The target was a SnoaL-like domain-containing protein from bacteria.

Target sequence: MPPPPLSSTEAITEVADRLFTAIENGDRAEVDRMWSPDIAVWRVGARRDNDKARALRVIDWFLSATTERRYEILDRRVFSDESASGFVQQHTLHATGRAGQVIAMRVCIVIKLDRDGVINRIDEYFDPSELAPLLD

Starting minibinder: SRKKIKKLIDKVEDILEDLDDSEEGKRARDNVFFLAEHENMSEKEVKKELKKILKKMEKKFGDDADEFLEELEKI

Structures and outcomes were computed rather than measured, with each effect judged by comparing predicted interfaces.

## Round 1: Asp30Val + Asn40Leu

Binder Asp30, in helix 2, lay against target Trp61, while loop residue Asn40 touched target Gly45 and Pro128 and hydrogen-bonded to the Val44 backbone. In the modelled complex, the variant bound less favorably than the starting design, which remained the baseline. It could not be placed reliably, but leucine's side chain cannot form that hydrogen bond, a possible cost.

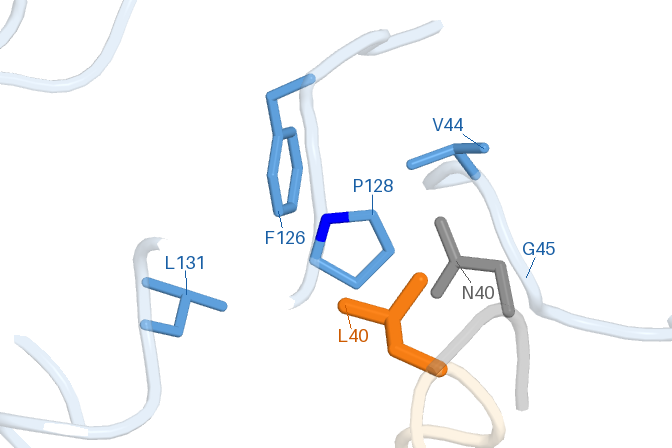
Asn40Leu near target Val44, Gly45 and Pro128, with the old side chain gray, the new one orange and target residues blue. Dashes in these pictures mark polar contacts in a single prediction; the discussion ignores those that don't recur across predictions.

## Round 2: Phe34Asn + Glu37Lys

In binder helix 2, Phe34 rested on target Trp61, Leu131 and Leu135, and Glu37 made a hydrogen bond to target Asn50 and a salt bridge to Arg54. The pair was predicted to be strongly affinity-reducing and was dropped. No dependable pose emerged. Asparagine probably covered the hydrophobic patch poorly, and lysine may have repelled Arg54.

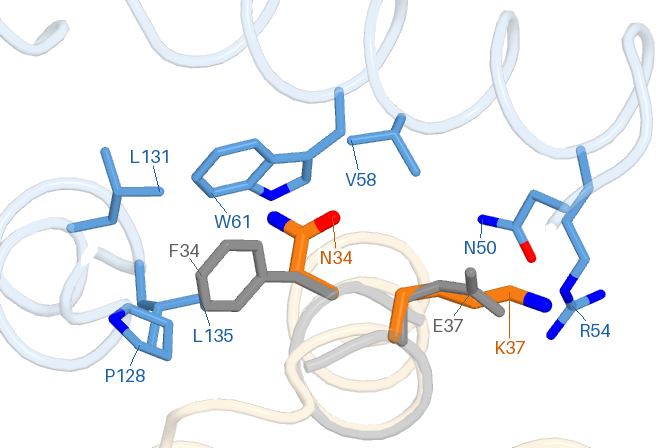
Phe34Asn + Glu37Lys overlaid on the baseline pose, near target Asn50, Arg54 and Trp61.

## Round 3: Phe33Trp + Phe34Tyr + Asn40Phe + Lys52Phe

Besides revisiting Phe34 and Asn40, this round changed binder Phe33, which lay across target Arg54, Arg57 and Val58, and Lys52 in helix 3, which grazed target Asp136. The predicted interaction suffered, and the baseline stood. The larger rings may have crowded the interface, though their placement was uncertain.

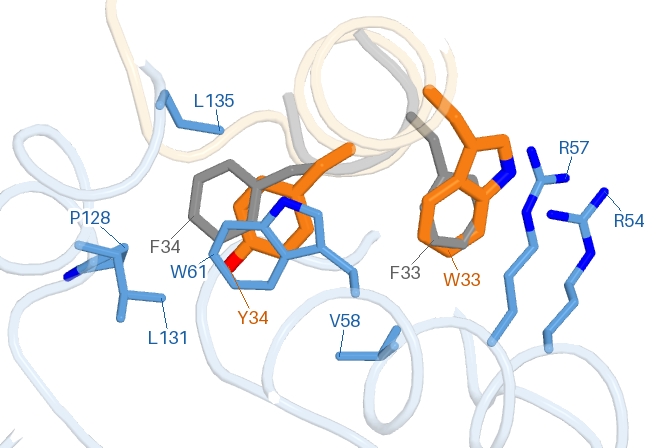
Phe33Trp + Phe34Tyr near target Arg54, Arg57, Val58 and Trp61.

## Round 4: Glu13Asp + Arg27Phe + Arg29Asp + Asn31Glu

Binder Glu13 (helix 1) and Arg29 (helix 2) sat near target Arg57, and Arg27 met target Arg98. Binder Asn31 hydrogen-bonded to target Trp61 and the Leu135 backbone. This set worsened computed binding and was discarded. With no trustworthy pose, one guess is that disturbing Asn31 outweighed any relief of repulsion between arginines.

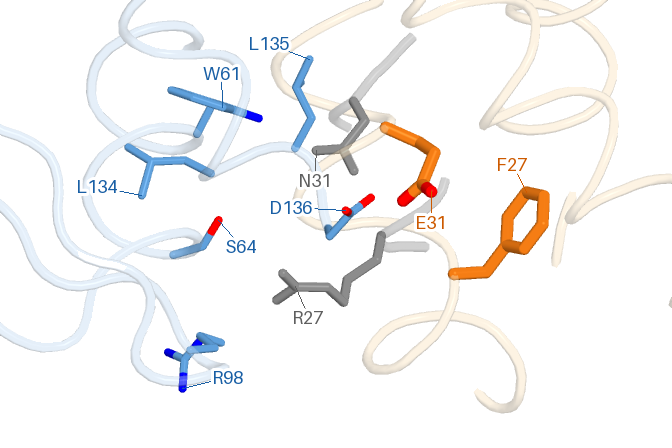
Arg27Phe + Asn31Glu overlaid on the baseline pose, near target Trp61, Arg98 and Leu135.

## Round 5: Phe33Ala + Phe34Leu

These neighboring binder rings covered target residues including Val58, Trp61 and Leu131. What replacing them did to predicted binding was reduce it sharply, so both stayed. The new contacts were unresolved, but smaller side chains likely left much of that surface uncovered.

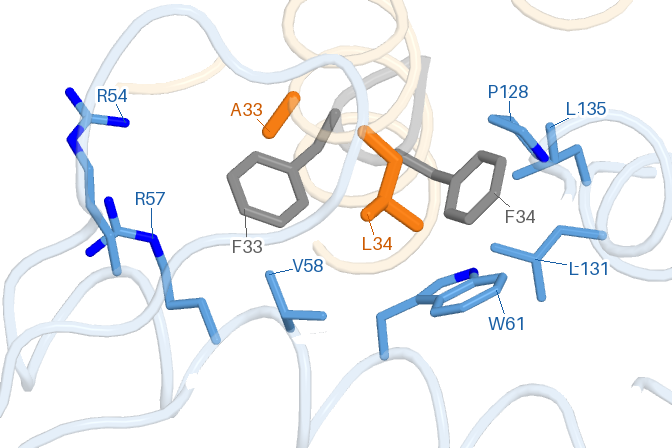
Phe33Ala + Phe34Leu near target Val58, Trp61 and Leu131.

## Round 6: Asp30Ile + Phe34Val

Binder Asp30 and Phe34 both touched target Trp61. Predicted affinity fell relative to the baseline, and neither mutation was kept. The pose was uncertain. Both replacements are beta-branched, which helices tend to disfavor, and valine lacks phenylalanine's reach.

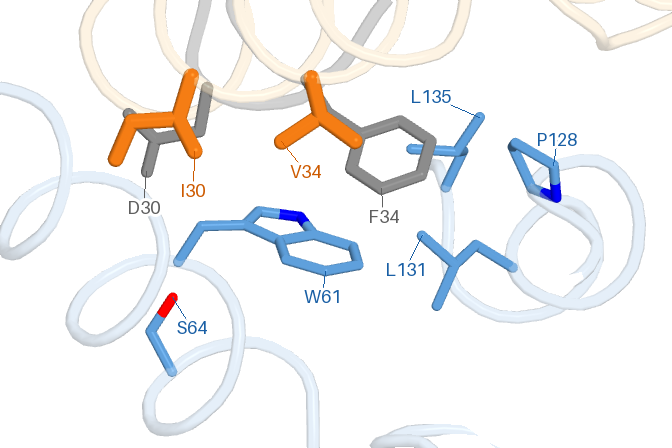
Asp30Ile + Phe34Val near target Trp61, Ser64 and Leu131.

## Round 7: Asn40Trp + Lys56Tyr

Binder Asn40 held the target's Val44 backbone, while Lys56 in helix 3 only brushed target Asp136. In the model, the variant bound less favorably than the baseline and was set aside. Its position was unclear, though tryptophan may have been too bulky beside the target loop.

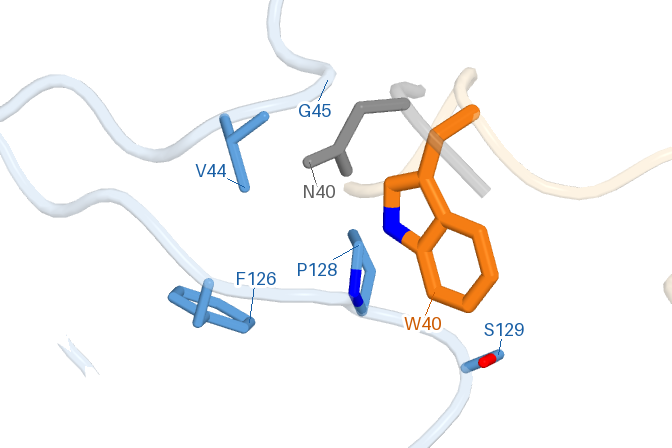
Asn40Trp near target Val44, Gly45 and Pro128.

## Round 8: Phe34Tyr + Glu37Leu

Binder Phe34 occupied the patch around target Trp61, and Glu37 engaged target Asn50 and Arg54. The change was computed to be affinity-reducing and was not adopted. No reliable geometry was found, but leucine cannot make the salt bridge, and tyrosine's hydroxyl may have suited the nonpolar patch poorly.

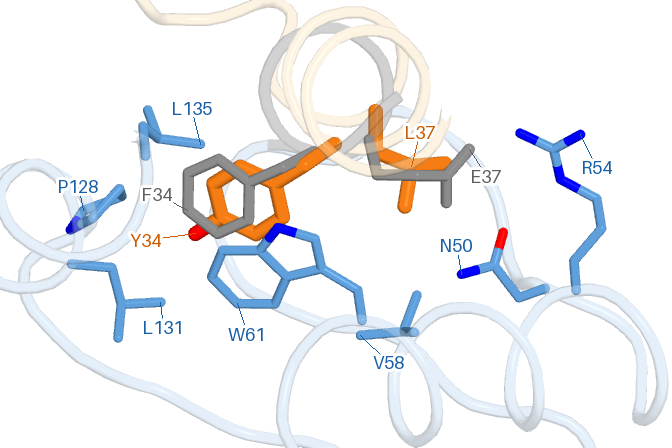
Phe34Tyr + Glu37Leu near target Asn50, Arg54, Trp61 and Leu135.

## Round 9: Phe33Gly + Glu49Leu

Binder Phe33 leaned on target Arg54, Arg57 and Val58, and Glu49 in helix 3 touched target Leu135. The modelled interaction suffered, leaving the starting design as the baseline. The variant had no settled pose. Glycine removed the ring and may also have loosened helix 2.

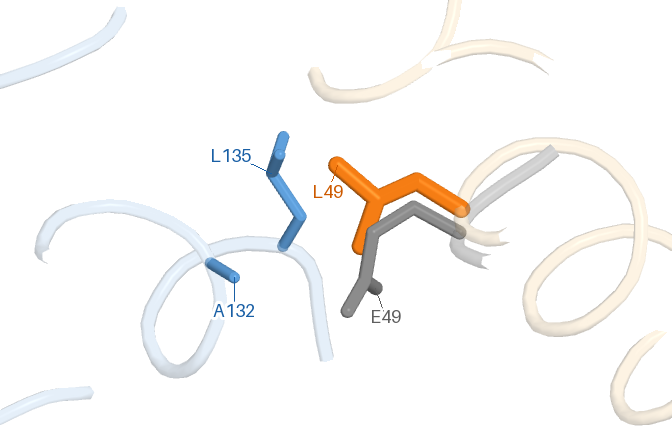
Glu49Leu near target Ala132 and Leu135.

## Round 10: Arg27Gln + His38Phe

Binder Arg27 pressed against the like-charged target Arg98, and loop residue His38 touched target Phe126 and Pro128. The pair improved predicted binding and became the baseline.

Phe38 kept histidine's partners and also reached target Arg43, Trp61 and Leu131. Gln27 only skimmed Arg98, which gained a salt bridge to binder Glu23. Broader packing and less repulsion plausibly outweighed the losses, which included binder Asn31's hydrogen bond to Trp61 and Glu39's salt bridge to target Arg47.

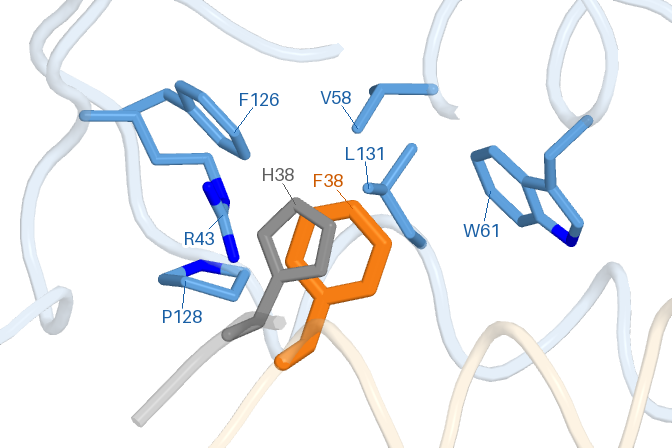
His38Phe near target Arg43, Trp61, Phe126, Pro128 and Leu131.

## Round 11: Asp30Ser + Glu39Ser

Binder Asp30 now lay on target Trp61 and hydrogen-bonded to it and to Ser64, while loop residue Glu39 grazed target Gly45 and Arg47. The computed effect on binding was to reduce it, and the baseline held. Ser30 hydrogen-bonded to Trp61 but lost the packing and the Ser64 bond, and Ser39 made no lasting contact. Those losses, with that of binder Glu23's salt bridge, may explain the decline.

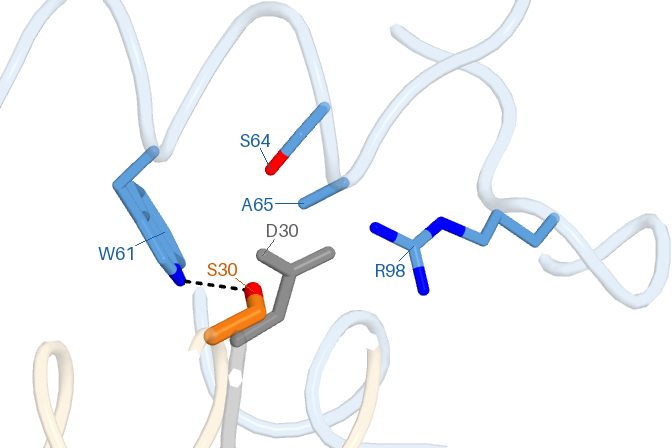
Asp30Ser near target Trp61, Ser64 and Arg98.

## Round 12: Glu45Val + Glu49Tyr

In binder helix 3, Glu45 by now had no consistent partner, and Glu49 touched target Leu135. Predicted affinity rose, and both mutations were carried forward.

Tyr49 covered target Ala132 and Leu135, and Val45 lightly met Ser129 and Ala132. Binder Phe34 and Leu35 also gained contacts there, although Asp30 loosened from target Trp61 and Glu23 lost its salt bridge. This largely nonpolar stretch of the target probably preferred uncharged neighbors.

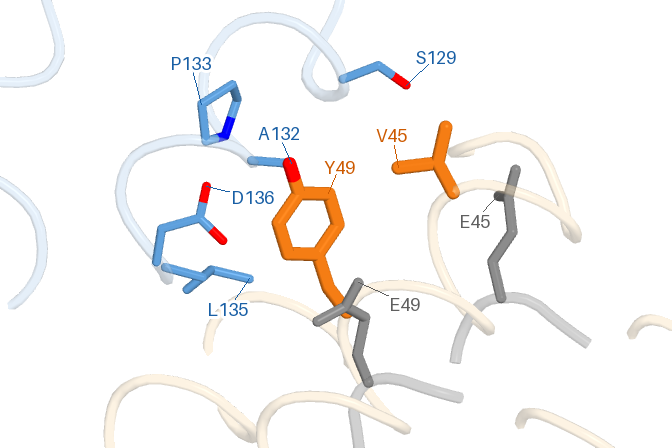
Glu45Val + Glu49Tyr near target Ser129, Ala132 and Leu135.

## Round 13: Gln27Met + Asp30Ser + Asn40His + Lys44Glu

Binder Gln27 and Lys44 (helix 3) lacked stable contacts, Asp30 brushed target Trp61 and Ser64, and Asn40 now hydrogen-bonded to the target's Gly45 backbone. The variant was modelled to bind more favorably and replaced the baseline.

Met27 lay along target Arg98, while His40 hydrogen-bonded to the target's Val44 backbone and touched Gly45 and Pro128. Ser30 remained marginal and Glu44 found no partner, so Met27 and His40 were the likelier contributors. Histidine may have offered a better mix of size and hydrogen bonding than the leucine, phenylalanine or tryptophan tried earlier.

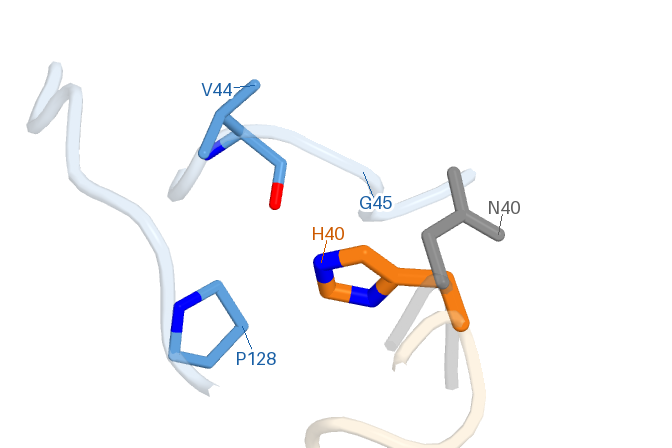
Asn40His near target Val44, Gly45 and Pro128.

## Round 14: Phe38Ser + Met41Tyr

In the binder loop, Phe38 nestled among target Arg43, Val58, Phe126 and Pro128, and Met41 touched Pro128 and Ser129. The predicted interaction suffered badly, and the pair was rejected. Ser38 held none of the ring's contacts, and Tyr41 kept only Pro128. Vacating the Phe38 site was the likeliest cause, though it was not tested alone.

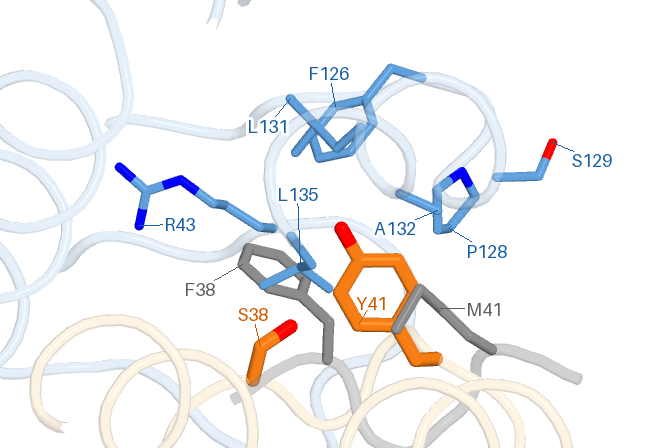
Phe38Ser + Met41Tyr near target Arg43, Phe126, Pro128 and Ser129.

## Round 15: Ser42Pro + Glu58Arg

Neither binder Ser42, in the loop, nor Glu58, in helix 3, touched the target consistently. These mutations improved computed binding and joined the baseline. Pro42 just reached target Ser129, Arg58 had no regular partner, and binder Tyr49 added target Pro133. Proline may have stiffened the approach to helix 3, but the contacts explained little.

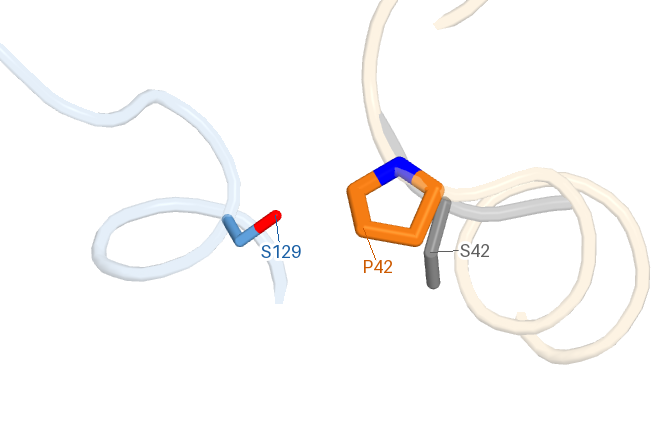
Ser42Pro near target Ser129.

## Round 16: Glu39Ser + Phe61Met

Binder Glu39 and Phe61 (helix 3) had no persistent target contacts. What the pair did to predicted binding was improve it, and both were kept. Neither new residue engaged the target, though binder Met27 regained its intermittent contact with target Arg98. The cause was unclear, especially as Glu39Ser had been part of a setback in round 11.

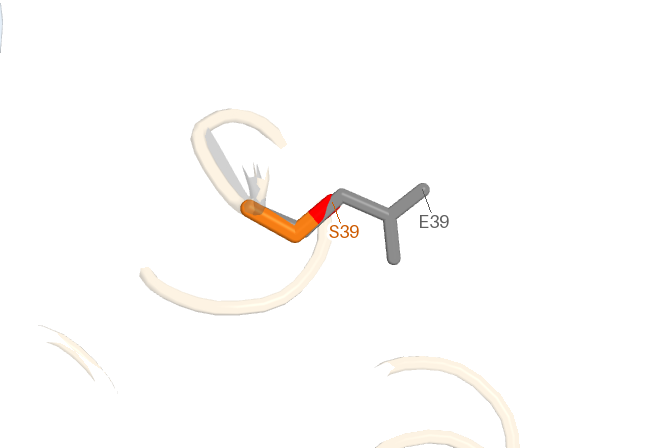
Glu39Ser, with no target residue near enough to draw.

## Round 17: Phe33Val + Glu37Gln + Phe38Asp + Met41Lys

Binder Phe33 and Glu37 both met target Arg54 and Val58, while Phe38 and Met41 shared target Pro128. Predicted affinity fell steeply, and the baseline was retained. No credible pose resulted, probably because two rings and a salt-bridging charge were removed together.

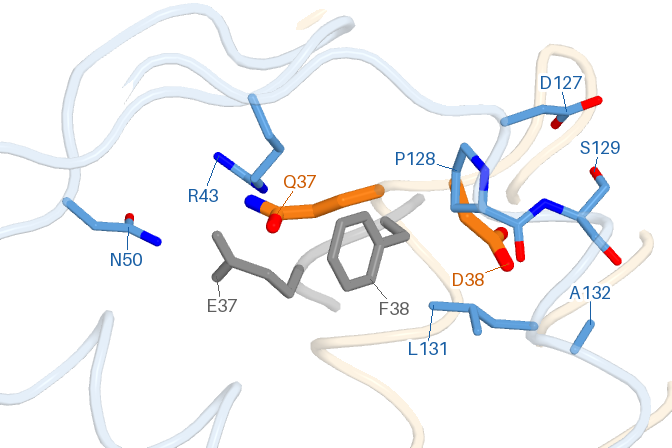
Glu37Gln + Phe38Asp overlaid on the baseline pose, near target Arg43, Asn50 and Pro128.

## Final design and target preferences

The best design came from round 16 and was predicted, with a confident interface, to bind far better than the start. It carried Arg27Met + Asp30Ser + His38Phe + Glu39Ser + Asn40His + Ser42Pro + Lys44Glu + Glu45Val + Glu49Tyr + Glu58Arg + Phe61Met.

Final sequence: SRKKIKKLIDKVEDILEDLDDSEEGKMARSNVFFLAEFSHMPEEVVKKYLKKILKKMRKKMGDDADEFLEELEKI

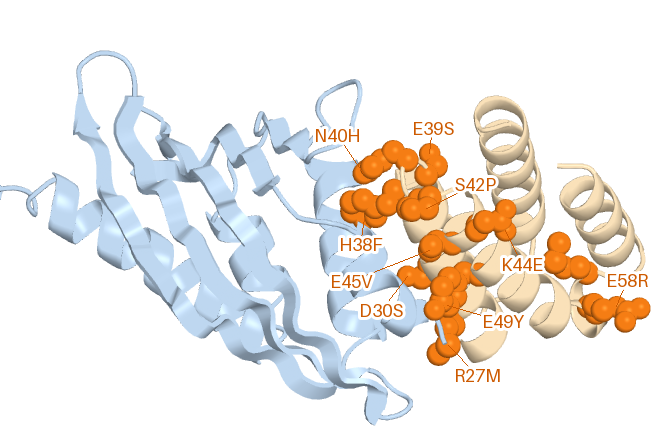
The final complex, with the target pale blue, the binder pale orange and side chains that differ from the start as orange spheres.

Mutations always came in groups, so preferences at single positions are inferences. The predictions favored an aromatic core on the binder: Phe33 against target Arg54, Arg57 and Val58; Phe34 against Trp61, Leu131 and Leu135; and Phe38 against Arg43, Val58, Phe126 and Pro128. Around it, they favored uncharged packing from binder Met27 on target Arg98, Leu35 and Tyr49 around target Leu135, and Met41 on target Pro128.

The favored polar anchors were binder Asn31 to target Trp61, acidic Glu37 to Asn50 and Arg54, His40 to the Val44 backbone, and basic Lys52 to Asp136. The predictions disfavored variants that replaced any of the three phenylalanines, even with other aromatics, removed the acid at position 37, or put a bulky hydrophobic residue at position 40.